# A nanobody at the surface of a ComF family protein

The starting design was a 123-residue nanobody modelled against a ComF family protein from Limosilactobacillus. All structures and outcomes here were computed, and no affinity was measured.

Target sequence: MANCLLCNHSLTKKLTISEIIFPGPIREQVVCDDCFQKFNRYSDKDACQGCGRENDGNLCGDCRRWQQQYGWHLSHYPIFHYNQAMREFMQQYKFQGQYHLRAVFQQSLQKVINQMDYDFLVPIPVTNHTMRTRGFNQVTGLIENVQYTELIKHREKQKVAQSKKDRQSRLKTKQPFFLDKDINLRGRKVLLVDDIYTTGRTLYHAAELCYQNGCKRVQSLSLAR

Starting design: EVKLVESGGGLVQPGGSLRLSCAASGGFLGYDIMGWYRQTPGKQRDLVADITIYGVPDYGDSVKGRFTISRDNTKNTVYLQMNSLKPEDTAVYYCARIFFLLIRLRPGEYDYWGQGTQVTVSS

The predicted pose of the binder on its target:
């Protein structure tokens, strides 16, 4: 007998006669229905072609600004709204370091990922500082039941140059990522995964890196937006 | 609507050179790859070369080192410089422009093709 990961109340799964008679995987329920229903899934109806926000199906203003900057826009799929329940989950999982909570959404992400066409599933990395303090990458925890490739690494933080003549570069967006060597992206399809989509900046950095290295197509997916 | 206008084909002697151009027009549809494919009668279209919006090229094995693809994003034009031409390069050369569009979980891949330009390398 197991307890709900979110409310700690007892979980009881009743097997169907089919599951008892026929061999096959039995899905373990890790969250009770009362807790899970508090998470709001994005609809499959009209959504922004760039960031996936619900709208009239056209490219939204934020994504038009990104497209103006890059010459292209993301093709992003958010799974859940970043509502109060999701904020509380992220507080416990990501910021309080409760790694066992990764199981809450693993099946949800796997179902979406299995519908998508890609050569590489690529999690957004964390900094070395985050790995030392939290102890895990929150994204890879959410997708650990799917084959992924840690293709993208986070650059180390460096001290800003002390020359007073470096004033002109302060507004430039610095690429925080680099590719792990020995991976050929020419003609490849990449699916990027992150936990939360806010402005898209992180995913635009990662996608640009992939495209600059010959990638055929980049799509992205987040647990929440 | 996306349109592709090819130019630069023709007849050339072995060892000669040609430069193909393909001007694209139409609305923005997202990230694209532009390039050239060729087809001889009775065979499938084969990749000759393509190039991303960031200028990253790819070449078919039989043309690597002899052909150079380039792209001018301000003119939406792709160029194929063909050097050291051989009789085996004789084909109809098609300009292609490929867009990728995600509609929820179902990505769309949209191929647009020119009408083709004949390249003939005669001995």
């Amino acid at each position: 007998m197991a307890n709900c990961l979110l409310c700690n109340h007892s979980l009881t799964k009743k097997l169907t006669i089919s599951e008892i008679i026929f061999p096959g995987p039995i899905r373990e329920q890790v969250v009770c229905d009362d807790c899970f229903q508090k998470f709001n899934r994005y609809s499959d109806k009209d959504a922004c072609q760039g960031c996936g926000r619900e709208n009239d199906g056209n490219l939204c203003g934020d994504c038009r600004r990104w497209q103006q900057q890059y010459g292209w826009h993301l093709s992003h799929y958010p799974i859940f709204h970043y509502n109060q329940a999701m904020r509380e989950f992220m507080q416990q999982y990501k910021f309080q370091g409760q790694y066992h909570l990764r199981a809450v959404f693993q099946q949800s992400l796997q179902k979406v990922i299995n519908q998508m066409d890609y050569d590489f599933l690529v999690p957004i990395p964390v900094t070395n500082h985050t790995m030392r303090t939290r102890g895990f990458n929150q994204v890879t925890g959410l997708i650990e039941n799917v084959q992924y490739t840690e293709l993208i690494k986070h650059r180390e933080k460096q001290k800003v140059a002390q020359s007073k003549k470096d004033r002109q570069s302060r507004l430039k967006t610095k690429q925080p990522f680099f590719l792990d060597k020995d991976i050929n992206l020419r003609g490849r399809k990449v699916l990027l995964v992150d936990d939360i989509y806010t402005t898209g900046r992180t995913l635009y950095h990662a996608a640009e890196l992939c495209y600059q290295n010959g990638c055929k197509r980049v799509q992205s997916l987040s647990l929440a937006r | 609507e996306v349109k592709l206008v090819e130019s630069g084909g023709g007849l050339v002697q072995p060892g000669g050179s040609l430069r193909l151009s393909c001007a694209a027009s139409g609305g923005f549809l997202g990230y694209d790859i532009m390039g050239w494919y060729r087809q001889t009668p009775g065979k499938q279209r084969d990749l000759v070369a393509d190039i991303t919006i960031y200028g990253v090229p790819d070449y078919g094995d039989s043309v690597k080192g002899r052909f150079t693809i380039s792209r001018d994003n301000t003119k939406n034009t792709v160029y194929l410089q063909m050097n050291s031409l051989k009789p085996e390069d004789t084909a109809v050369y098609y300009c292609a422009r490929i867009f990728f569009l995600l509609i929820r979980l179902r990505p769309g891949e949209y191929d647009y093709w020119g009408q083709g330009t004949q390249v003939t390398v005669s001995s």

Numbering is sequential along each chain and follows no antibody scheme. Residues belong to the binder unless marked as the target's.

All three binding loops met the target. In CDR1, Y31 lay against target Y211 and hydrogen-bonded to the backbone of target C215. In CDR2, Y54 hydrogen-bonded to target W72, and D58 formed a salt bridge with target R186. CDR3 placed F100 against target K216 and R217, and both R104 and L105 against target Y77.

## Trial 1

F100→W + L101→T made the modelled interaction stronger. F100 had rested on target K216 and R217, whereas W100 reached target S75, R217, V218 and Q219. T101 gave up the leucine's contact with target Q49, and Y54 lost target E208. The larger indole may have covered the target's strands better, although neither replacement was tested alone. Both entered the parent sequence, the design on which the next trial was built.

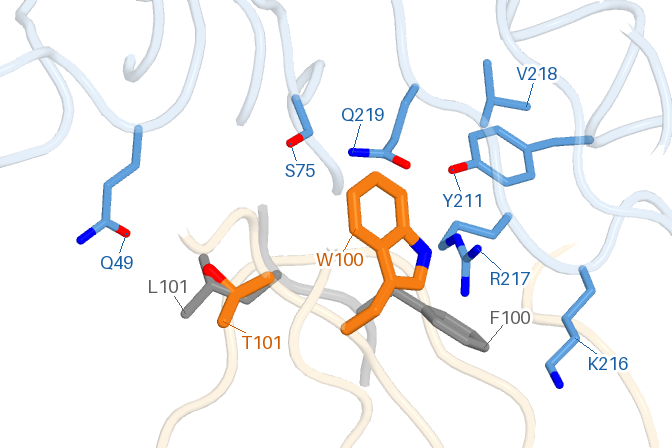
F100→W + L101→T near target Q49, S75 and K216 to Q219, with old side chains gray, new ones orange and target residues blue. Dashes in these pictures mark polar contacts in a single prediction; a bond that most other predictions lack is treated as absent in the text.

## Trial 2

With P57→T + F99→W, computed binding went down, and the parent sequence was kept. P57 had only grazed target R186, while T57 made a backbone hydrogen bond to it, and Y54 regained target E208. Position 99 had no lasting contact with either side chain. These apparent gains did not explain the decline.

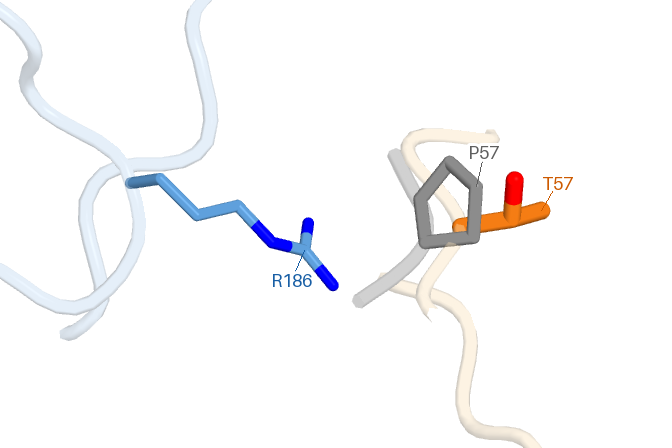
P57→T beside target R186.

## Trial 3

G30→E + R106→M was far less likely to bind, by the model, and was discarded. G30 had brushed target Q67, G71 and W72, and R106 had lain against target Q115, hydrogen-bonding to its backbone. The variant could not be placed reliably. Glutamate may have crowded a site suited to glycine, and methionine lacks arginine's side-chain hydrogen-bond donors, but either explanation was only an inference.

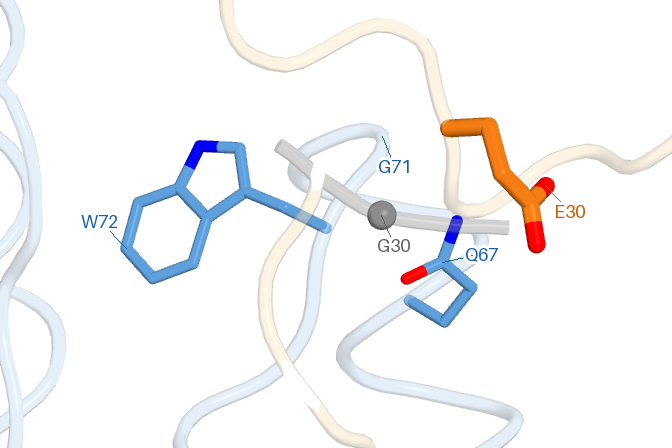
G30→E laid onto the parent's pose, near target Q67, G71 and W72.

## Trial 4

L29→F + V56→T was predicted to bind much more weakly and was not kept. In the parent sequence, L29 had touched target Q67 and V56 had touched target G214, but the variant had no dependable pose. A bulkier ring at 29 or a hydroxyl replacing a methyl at 56 could have disturbed this packing.

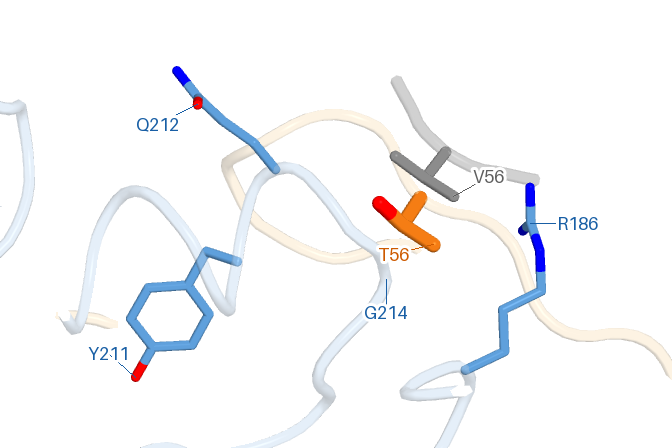
V56→T with target R186, Y211, Q212 and G214.

## Trial 5

F28→T + D32→Y + L102→I sent computed binding sharply down, leaving the parent sequence unchanged. Of the three original residues, only L102 had a steady contact in the parent, with target S75. No convincing complex emerged. Altered loop shape was a possible cause, but the loss could not be assigned to one replacement.

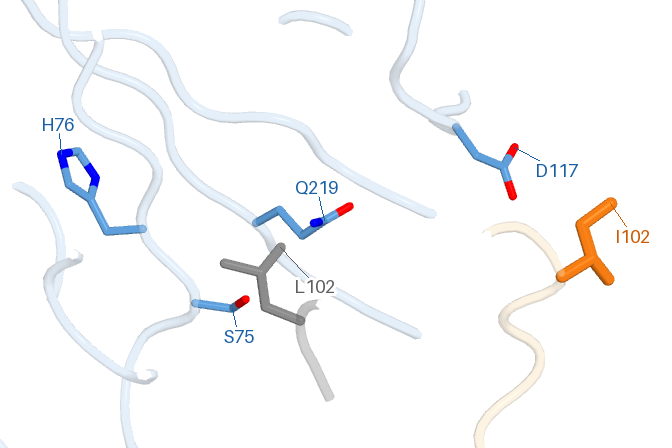
L102→I laid onto the parent's pose, near target S75, H76, D117 and Q219.

## Trial 6

T101→Q left computed binding essentially unchanged. Neither polar side chain held a contact with the target, which suggested that position 101 contributed little directly. Y54 recovered target E208 without evident benefit, and the parent sequence retained threonine.

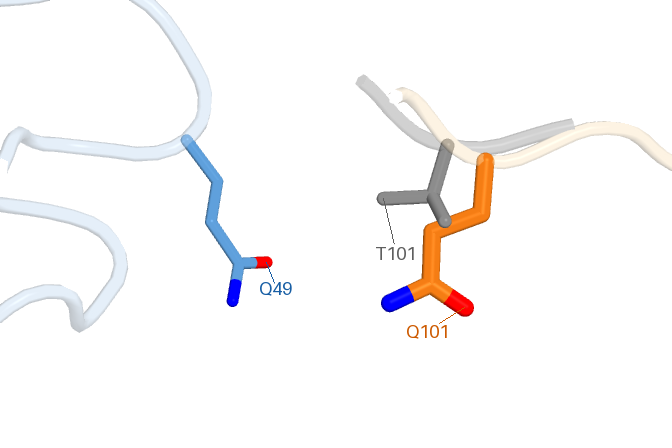
T101→Q beside target Q49.

## Trial 7

D32→Y + L102→I + L105→G was expected to be a much weaker binder and was set aside. L105 had nestled among target Y77, V112 and Q115, L102 had met target S75, and D32 had no regular partner. The variant's placement was uncertain. Glycine removes a hydrophobic side chain and loosens the backbone, a plausible cost, but the other two replacements had also accompanied the loss in trial 5.

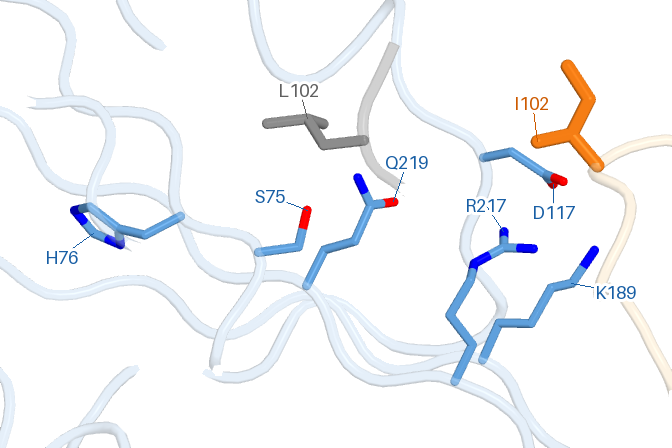
L102→I laid onto the parent's pose, with target S75, H76, R217 and Q219.

## Trial 8

F99→W + L102→I + P107→T was predicted to bind more tightly and became the parent sequence. Position 102 moved from target S75 to target R217 and Q219. T107 only skimmed target R217, where proline had rested, and W99 had no persistent contact. R104 gained packing with target Y77 and a backbone hydrogen bond to target Q219, while W100 exchanged target S75, V218 and Q219 for target K216.

CDR3 appeared to have resettled along the target strand, perhaps helped by branched isoleucine and the removal of proline's constraint. Credit belonged to the combination, which included two replacements previously seen in losing variants.

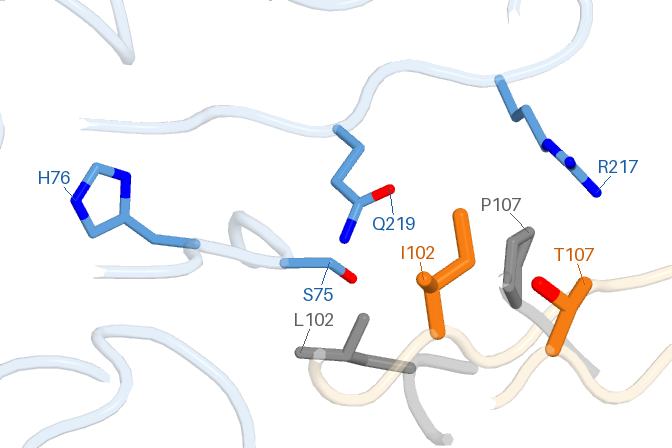
L102→I + P107→T near target S75, H76, R217 and Q219.

## Trial 9

The modelled interaction got weaker with P57→W, so proline stayed. In this parent sequence, P57 made a backbone hydrogen bond to target R186, which W57 scarcely reached. T52 and V56 also lost their packing with target R186, and Y54 its packing with target W72. Together with trial 2, this suggested that proline held CDR2 in a shape useful to its neighbors.

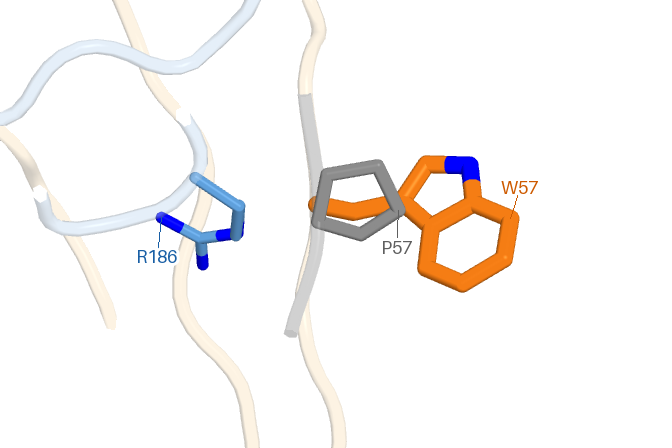
P57→W beside target R186.

## Trial 10

Y31→W + V56→Q + W100→Y was much less likely to bind, by the model, and was dropped. Y31 had contacted target W72, Y211 and C215, V56 target R186 and G214, and W100 target K216 and R217. With contacting residues changed in all three loops, no trustworthy pose remained. Keeping positions 31 and 100 aromatic was not enough in this combination.

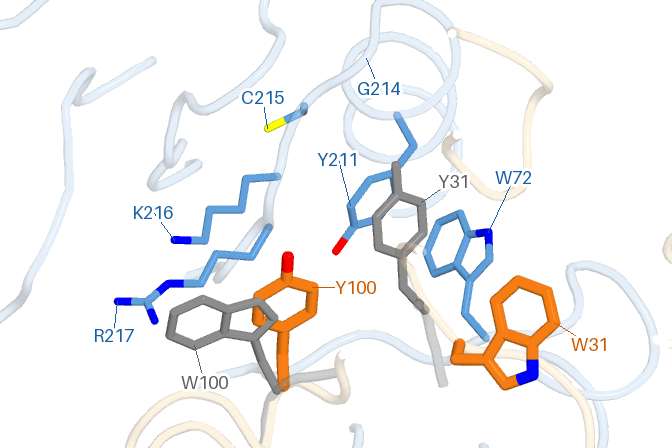
Y31→W + W100→Y laid onto the parent's pose, near target W72, Y211, C215, K216 and R217.

## Trial 11

Computed binding went down steeply with V56→T + R106→K, and neither was carried forward. T56 still met target G214 but lost valine's packing and backbone hydrogen bond with target R186, from which T52 also parted. Neither residue at 106 engaged the target steadily. The contacts thus pointed tentatively to position 56, where threonine is similar in size to valine but more polar.

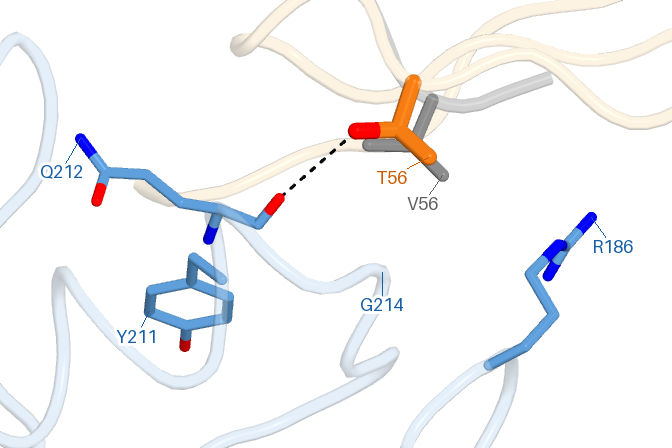
V56→T near target R186, Y211, Q212 and G214.

## Trial 12

D32→Y + L105→G made the modelled interaction far weaker, and the parent sequence stood. L105 had lain against target Y77, Q115 and M116, whereas D32 had no stable target contact. The variant could not be positioned with confidence. Lost leucine packing was one reasonable explanation, but every variant containing Y32 had fared badly, so an indirect effect on CDR1 was also possible.

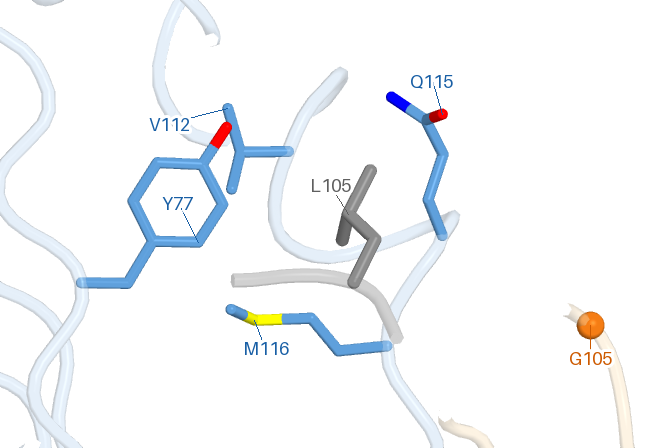
L105→G laid onto the parent's pose, among target Y77, V112, Q115 and M116.

## Trial 13

I53→Y was expected to give a stronger binder and joined the parent sequence. Isoleucine had made only glancing contact with target G71, while tyrosine settled against target G71 and W72. As the sole replacement, it could be credited with the gain. Its broad ring probably suited a loop where glycine leaves the backbone accessible beside an aromatic residue.

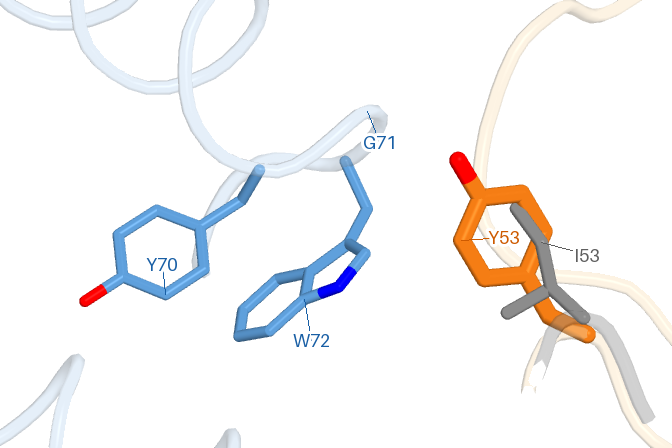
I53→Y beside target Y70, G71 and W72.

## Trial 14

I33→Y + I102→E + R104→Y was predicted to bind far more weakly and was rejected. Y33 preserved contact with target K216. E102 traded packing with target R217 and Q219 for marginal contacts. Y104 lay against target D44 and K45, losing arginine's hydrogen bonds to target S43 and Q219 and its packing with target Y77.

Elsewhere, G30 and W100 gained hydrogen bonds, but L29 and Y31 lost theirs and T52 left target R186. Adding a charge at 102 and removing the arginine plausibly unsettled the interface, though the effects were not separated.

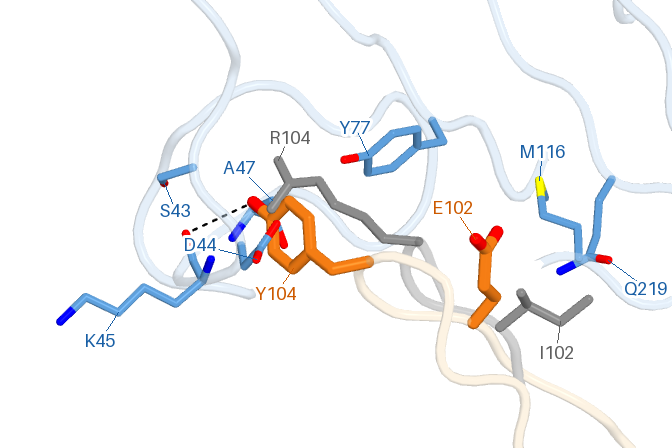
I102→E + R104→Y near target S43, D44, K45, Y77, M116 and Q219.

## The final design

The best design came from trial 13 and carried I53→Y + F99→W + F100→W + L101→T + L102→I + P107→T. It was expected to be a much stronger binder than the start, and its interface was predicted with confidence.

Final sequence: EVKLVESGGGLVQPGGSLRLSCAASGGFLGYDIMGWYRQTPGKQRDLVADITYYGVPDYGDSVKGRFTISRDNTKNTVYLQMNSLKPEDTAVYYCARIWWTIIRLRTGEYDYWGQGTQVTVSS

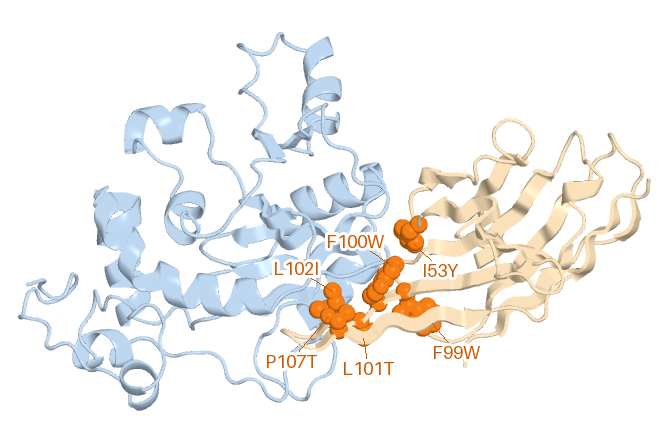
The final complex, with the target pale blue, the binder pale orange and side chains differing from the start as orange spheres.

## What the target wanted from a binder

The predictions favored aromatic side chains around target W72 and Y211, supplied by Y31, Y53 and Y54, with the clearest evidence for Y53. Around target R186, they favored nonpolar V56 and rigid P57, alongside packing from T52 and D58 and a salt bridge from D50. In CDR3, large aromatic W100 and aliphatic I102 covered target K216, R217 and Q219. R104 supplied hydrogen bonds to target S43 and Q219, and hydrophobic L105 met target Y77 and Q115.

The predictions disfavored replacing P57. They also went against combinations containing a polar residue at 56, glutamate at 30 or 102, tyrosine at 32 or 104, or glycine at 105, although none of these was tested alone.